Student: What stands out about this site?

Tutor: An arginine on one of the target's helices, which the starting nanobody surrounds with polar and nonpolar side chains. The target is a YCII-related domain-containing protein from Burkholderiales, possibly just one domain of it. Every structure and binding outcome here is predicted by computation, and none is measured.

Student: The target sequence is MRATGPTPPEAEAITAHFGYLQRLVGMGAVLMSGRTSALDERAFGLTLLRADTEAQALALMQADPVVARGVMRGELHPFRVELWSAQSPEEEL

The starting nanobody is QVQLQESGGGLVQAGGSLRLSCAVSGITYGINAMYWYRQAPGKQRELVAIITRKGATLYADSAKGRFTISRDNTKNTVYLQMDNLKPEDTAVYYCNADYRGKDYWGQGTQVTVSS

This is the structural model for those sequences.
Amino acid sequence: MRATGPTPPEAEAITAHFGYLQRLVGMGAVLMSGRTSALDERAFGLTLLRADTEAQALALMQADPVVARGVMRGELHPFRVELWSAQSPEEEL
Amino acid sequence: QVQLQESGGGLVQAGGSLRLSCAVSGITYGINAMYWYRQAPGKQRELVAIITRKGATLYADSAKGRFTISRDNTKNTVYLQMDNLKPEDTAVYYCNADYRGKDYWGQGTQVTVSS
Repeated sequence: MRATGPTPPEAEAITAHFGYLQRLVGMGAVLMSGRTSALDERAFGLTLLRADTEAQALALMQADPVVARGVMRGELHPFRVELWSAQSPEEEL
Repeated sequence: QVQLQESGGGLVQAGGSLRLSCAVSGITYGINAMYWYRQAPGKQRELVAIITRKGATLYADSAKGRFTISRDNTKNTVYLQMDNLKPEDTAVYYCNADYRGKDYWGQGTQVTVSS
């Protein structure tokens, strides 16, 4: 994402991206998703994806509109959750 | 203009099977992902299954092991094979697609499972 904000096609992809992730959250395939607060080229998103296989995880990541349309580059990293808080981030507002 | 048309619904006895189809028209690019939702009377619409362009599938817990989503890219058609149907599967089933940043919905097809 450029430091000066997204172009109209990038904004459309970002909107579709949120809809896609919301669906995956609803299906239990995304456990959390968020992004850094940076507004420049250092910004990135982080999504914790649950999948049956690495191939499925890759296909789900590649189907993300921002990845599929080239707005963002996706990187897949095997990851094991070791600790998880009982308190939701939204409860602390 | 993008249009989604469901078909294949109907009345079936518990334990039976139905195959729903969703034909997509008005597109010139592939659809990134296709979704099946259902809505029972008095309930919120719920997501049942997802299929991505590359064929990855996901299912709601209520559908796992009984429902299979698939697609035929040559016909721009997505299917939902529903086996071992239960009365709680009774609902209007909708197909849904995200095409170029916009959501498109079919008009729905009724599935009624009698006990």

How do they meet?

Tutor: Numbering runs sequentially along each chain, without an antibody scheme. The target's Arg23 forms a salt bridge with the binder's Asp103, hydrogen-bonds to its Tyr37 and Asn96, and lies against its Tyr35, Leu47 and Ile50. The binder's CDR2 covers a largely nonpolar patch that includes the target's Met27, Ala29, Leu60 and Ala63. Each mutant is compared with the reference, the best design so far, and mutations always refer to the binder.

Student: What does L58F do? Leu58, in CDR2, rests on the target's Ala29 and Leu60.

Tutor: It is predicted to weaken binding. The mutant has no reliable pose, so its contacts are unknown. A rigid ring may fit this patch less well than leucine does.

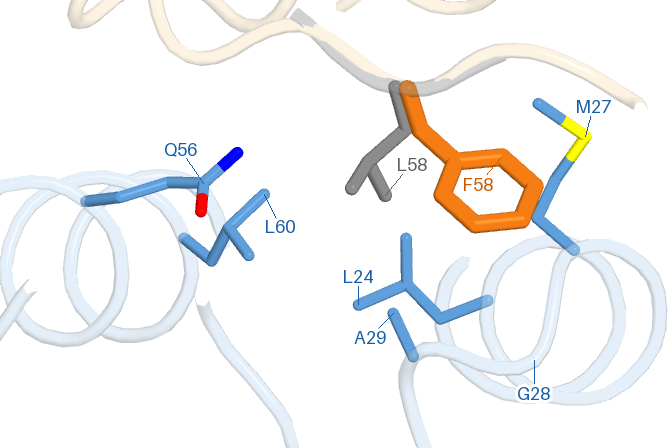
L58F laid onto the reference pose near target Met27, Ala29 and Leu60, with the old side chain gray, the new one orange and target residues blue. Dashes in these pictures mark polar contacts in a single prediction; the description keeps to bonds found in a majority of the models.

Student: And Y59P? Tyr59, next along CDR2, only grazes the target's Met27.

Tutor: Predicted affinity decreases sharply, and no convincing arrangement emerges. With so little contact to lose, the likelier cause is the backbone: proline lacks an amide hydrogen and could distort the strand carrying Leu58.

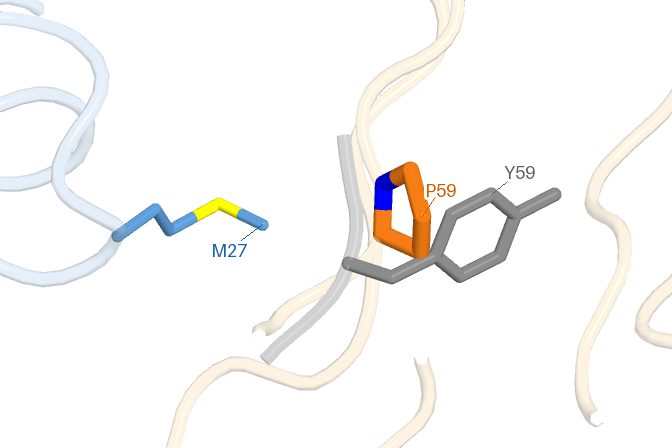
Y59P beside target Met27.

Student: What about A56Y, L58V and Y59V together? Ala56 sits against the target's Leu60, and the other two contact Ala29, Leu60 and Met27 as before.

Tutor: That mutant comes out far behind in the prediction, without a dependable pose. Tyrosine might crowd position 56, or valine might fall short at 58, but the effects can't be separated.

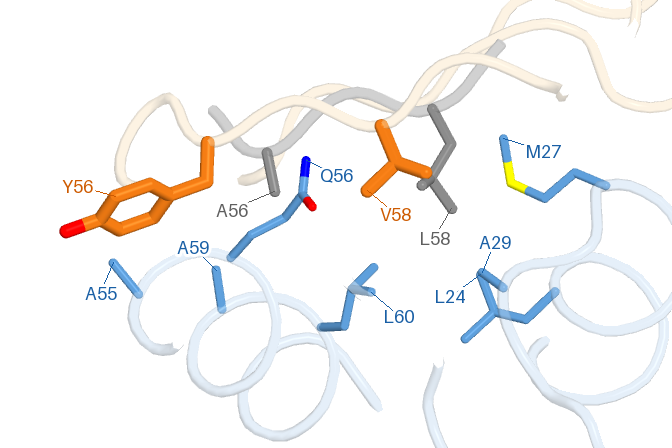
A56Y and L58V among target Met27, Ala29, Ala59 and Leu60.

Student: How about G30S, L58N and G101D? Gly30 in CDR1 has no lasting contact, Leu58 covers its nonpolar patch, and Gly101 in CDR3 brushes the target's Glu12, Ala16 and Arg69.

Tutor: The modelled interaction gets much weaker, and the binder's placement is uncertain. Asparagine could suit the nonpolar patch poorly, and aspartate could repel Glu12, though neither is tested alone.

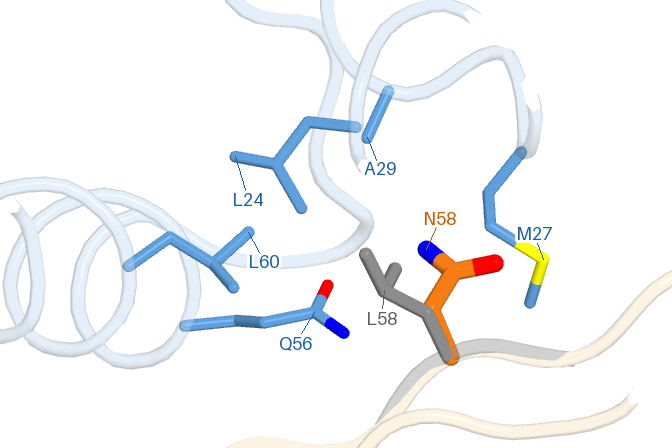
L58N laid onto the reference pose near target Met27, Ala29 and Leu60.

Student: What happens with Y35F, I50V and D103G? Tyr35 and Ile50 flank the target's Arg23, Ile50 also meets Met27, and Asp103 supplies the salt bridge.

Tutor: The combination is predicted to destabilize the complex greatly, leaving no trustworthy pose. It removes a hydroxyl, a methyl group and a negative charge from around Arg23, and any of these losses could matter.

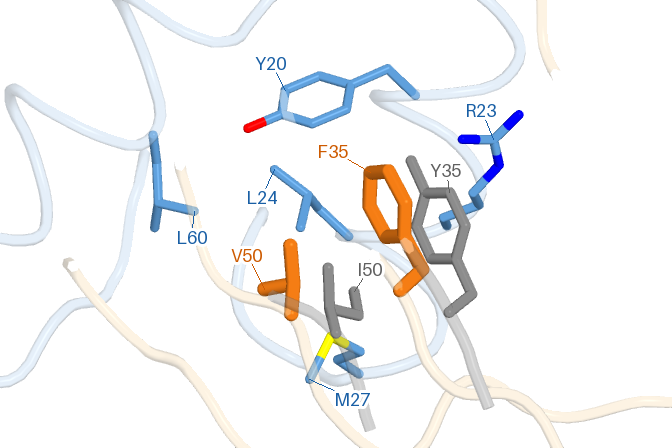
Y35F and I50V near target Tyr20, Arg23 and Met27.

Student: And Y99E? Tyr99, in CDR3, makes no consistent contact with the target.

Tutor: Predicted affinity increases, and this mutant becomes the reference. Glu99 only skims the target's Arg69, while the binder's Lys54 loses its hydrogen bond to the target's Gln62. The contacts don't explain the gain, although a negative charge near Arg69 may help.

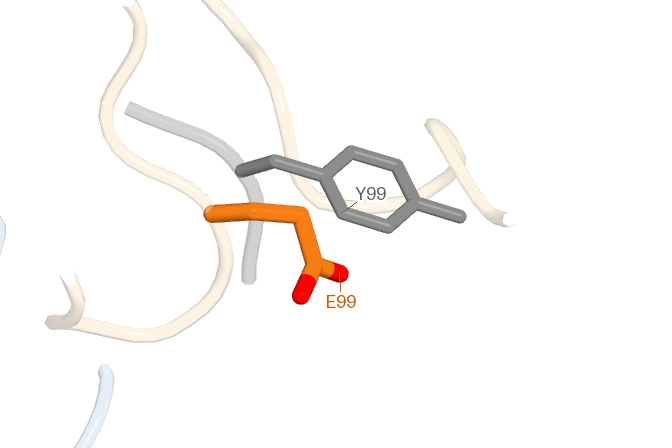
Y99E, with no target residue close enough to be drawn.

Student: With Glu99 in place, what does R100N do? Arg100 lies against the target's Glu12 and Arg69.

Tutor: It comes out behind in the prediction. Asn100 hydrogen-bonds to Arg69, but the contact with Glu12 goes, and the binder's Asp98 comes off the target's Ala16. Arginine's reach and positive charge beside Glu12 are probably worth more than the new bond.

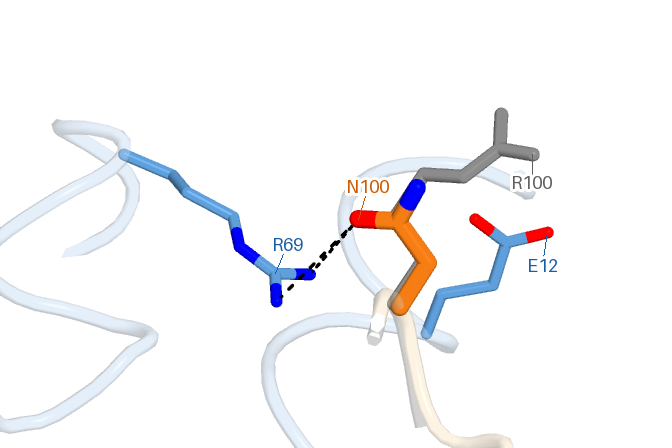
R100N with target Glu12 and Arg69.

Student: What about D98E? In the reference, Asp98 of CDR3 touches the target's Ala16.

Tutor: This is predicted to strengthen binding, so it is carried forward. Glu98 keeps the Ala16 contact and adds a salt bridge to Arg69, and the binder's Lys54 regains its bond to Gln62. The charge is the same, so the extra methylene presumably lets the carboxylate reach the arginine.

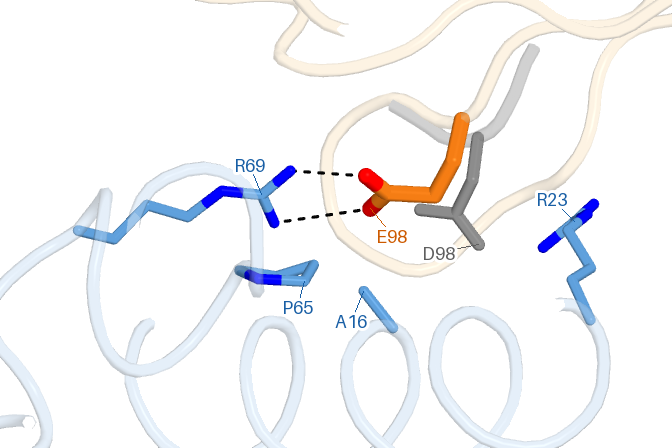
D98E with target Ala16, Arg23 and Arg69.

Student: And Y35M, G101E and D103G? Tyr35 and Asp103 engage the target's Arg23, while Gly101 lightly touches its Glu12, Thr15, Ala16 and Arg69.

Tutor: Predicted affinity decreases steeply, with no credible pose. Both mutants containing D103G fall far behind, which fits a need for the salt bridge. However, both also replace Tyr35, and this one puts an acid near Glu12.

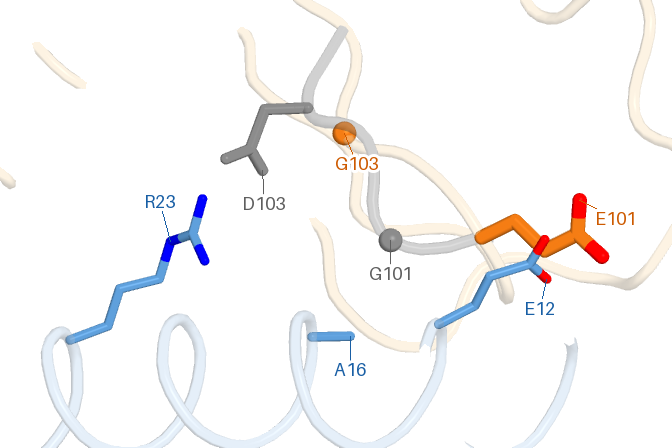
G101E and D103G laid onto the reference pose near target Glu12, Ala16 and Arg23.

Student: How about Y29S, G30S and R53S? None of the old residues, in CDR1 and CDR2, keeps steady contact with the target.

Tutor: The modelled interaction gets stronger, and all three join the reference. Ser29 stays clear, Ser30 grazes the target's Arg69, and Ser53 grazes its Ala63. Elsewhere, the binder's Asn32 gains a hydrogen bond to Arg69, Ile50 settles against Arg23, and Lys54 trades its Gln62 bond for contact with Ala59. The serines may let the loops seat better, but none can be credited individually.

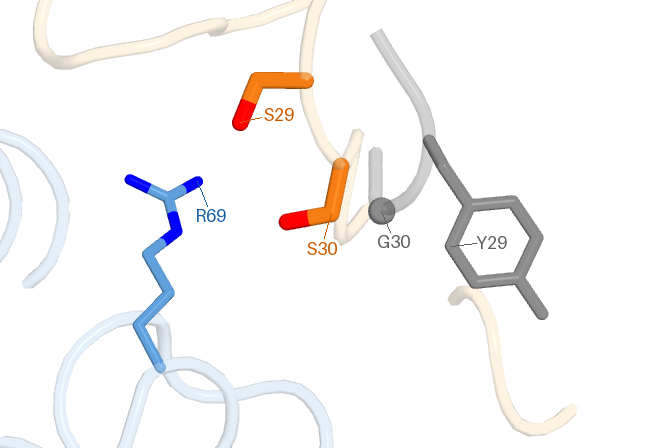
Y29S and G30S near target Arg69.

Student: What does T52Y do? Thr52, in CDR2, sits on the target's Ala63.

Tutor: It is predicted to weaken binding substantially. Tyr52 spreads over the target's Tyr20, Leu60 and Ala63, while the binder's Tyr35 gains a hydrogen bond to Arg23 and Leu58 reaches Leu24. Yet the newly gained contacts of Asn32, Ile50 and Lys54 all disappear. The ring seems to shift the binder, so extra contact need not mean a better fit.

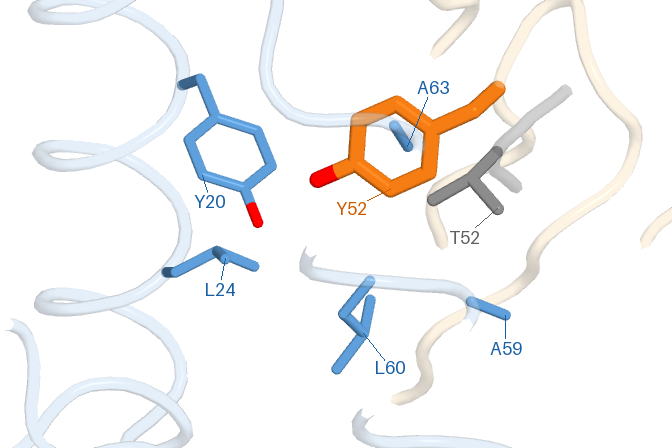
T52Y among target Tyr20, Leu60 and Ala63.

Student: And I50L? Ile50 leans on the target's Arg23 and Met27.

Tutor: Predicted affinity is essentially unchanged, and the reference keeps isoleucine. Leu50 only brushes Leu24 and Met27, while the binder's Leu58 picks up contact with Leu24. Perhaps that compensates, or perhaps a nonpolar side chain of this size is all the position needs.

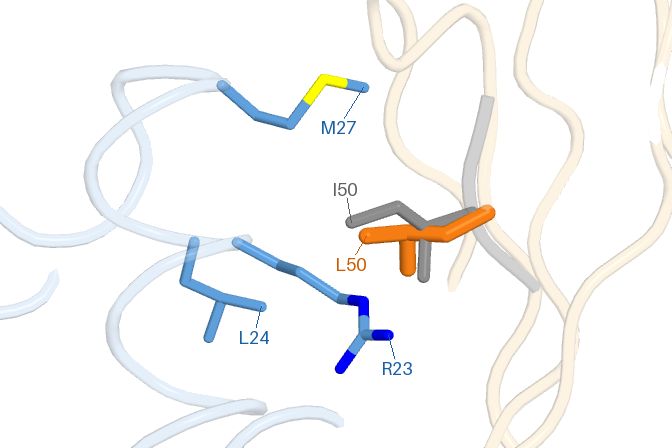
I50L with target Arg23, Leu24 and Met27.

Student: What about A33R? Ala33, in CDR1, just reaches the target's Tyr20.

Tutor: The mutant comes out well behind in the prediction. Arg33 lies against Tyr20 and Pro65 and hydrogen-bonds to the backbone of Ala63, but it brings a positive charge close to the target's Arg69. The binder's Lys54 returns to bonding with Gln62, and the contacts of Asn32 with Arg69, Ile50 with Arg23 and Lys54 with Ala59 are lost. Repulsion and bulk probably outweigh the additions.

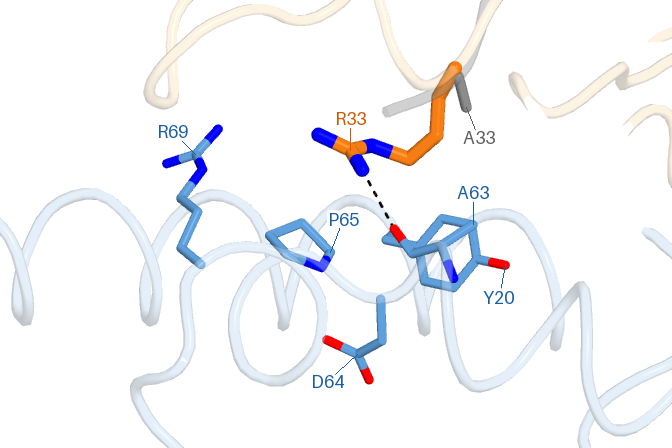
A33R with target Tyr20, Ala63, Pro65 and Arg69.

Student: How does Y35I fare? Tyr35 has its ring against the target's Arg23.

Tutor: The modelled interaction gets far weaker. Ile35 still touches Arg23, but the binder's Tyr37 and Leu47 lose their hold on it, and Glu98 loses its salt bridge to Arg69. New contacts from Ser30 to Arg69, Leu47 to Gly26 and Lys54 to Ala63 don't make up for that. Tyrosine may position Arg23 for its other partners, which would also fit the mutants containing Y35F and Y35M.

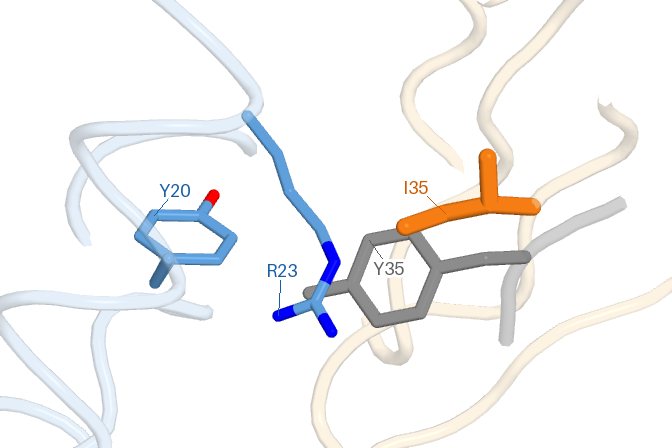
Y35I beside target Tyr20 and Arg23.

Student: And L58Q? In the current reference, Leu58 spans the target's Met27, Ala29 and Leu60.

Tutor: It is predicted to destabilize the complex markedly. Gln58 keeps Met27 and Ala29 but loses Leu60, and the binder's Ala56 leaves the target's Ala59. Considering the mutants with phenylalanine, valine and asparagine here too, the patch appears to favor both leucine's shape and its nonpolar character.

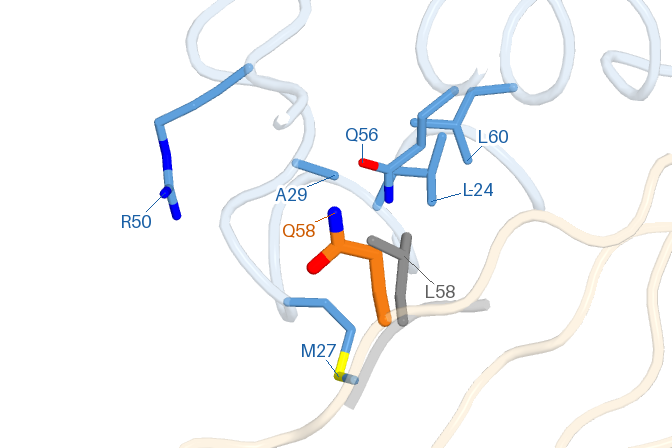
L58Q among target Met27, Ala29 and Leu60.

Student: What does T57H do? Thr57, in CDR2, hydrogen-bonds through its backbone to the target's Gln56.

Tutor: The prediction stays about level, so threonine remains. His57 makes the same bond, and a backbone interaction plausibly depends little on the side chain.

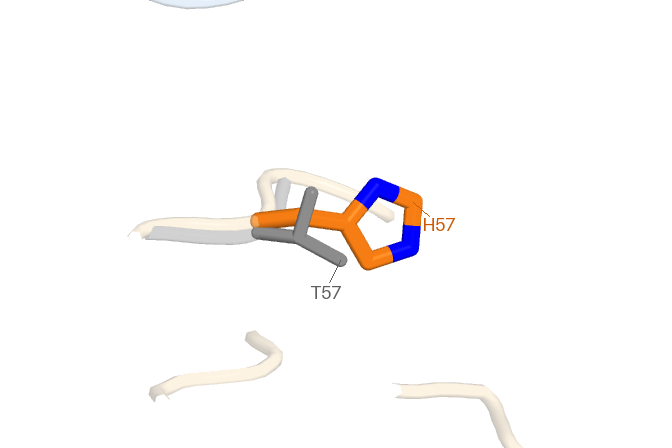
T57H, with no target residue close enough to be drawn.

Student: Which design is best overall?

Tutor: The one carrying Y29S, G30S, R53S, D98E and Y99E. It comes out far ahead of the start in the prediction, though its modelled interface is only moderately confident. Its sequence is QVQLQESGGGLVQAGGSLRLSCAVSGITSSINAMYWYRQAPGKQRELVAIITSKGATLYADSAKGRFTISRDNTKNTVYLQMDNLKPEDTAVYYCNAEERGKDYWGQGTQVTVSS

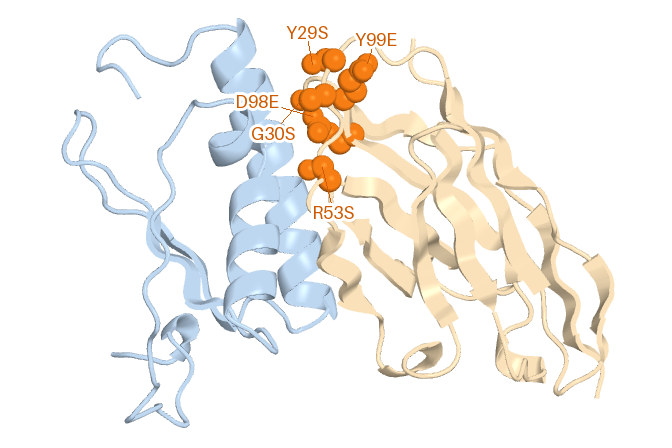
The whole final complex, with the target pale blue, the binder pale orange and the side chains that differ from the start as orange spheres.

Student: So what does this target want from a binder?

Tutor: The predictions favor enclosing its Arg23 with the binder's Tyr35 ring, hydrogen bonds from Tyr37 and Asn96, and nonpolar contact from Leu47 and an isoleucine or leucine at 50. Asp103 provides the countercharge, though it is never changed alone. On the target's Met27, Ala29 and Leu60, they favor leucine at binder position 58, with compact residues at 52 and probably 56, while 57 tolerates histidine.

They also favor matching charges: glutamate at 98 to reach the target's Arg69, glutamate at 99 nearby, and arginine at 100, which forms a salt bridge with the target's Glu12 in the final model. Serines at 29, 30 and 53 are favored as a group. The predictions argue against arginine at 33, tyrosine at 52, proline at 59, a polar or aromatic replacement at 58, and stripping away the partners of Arg23.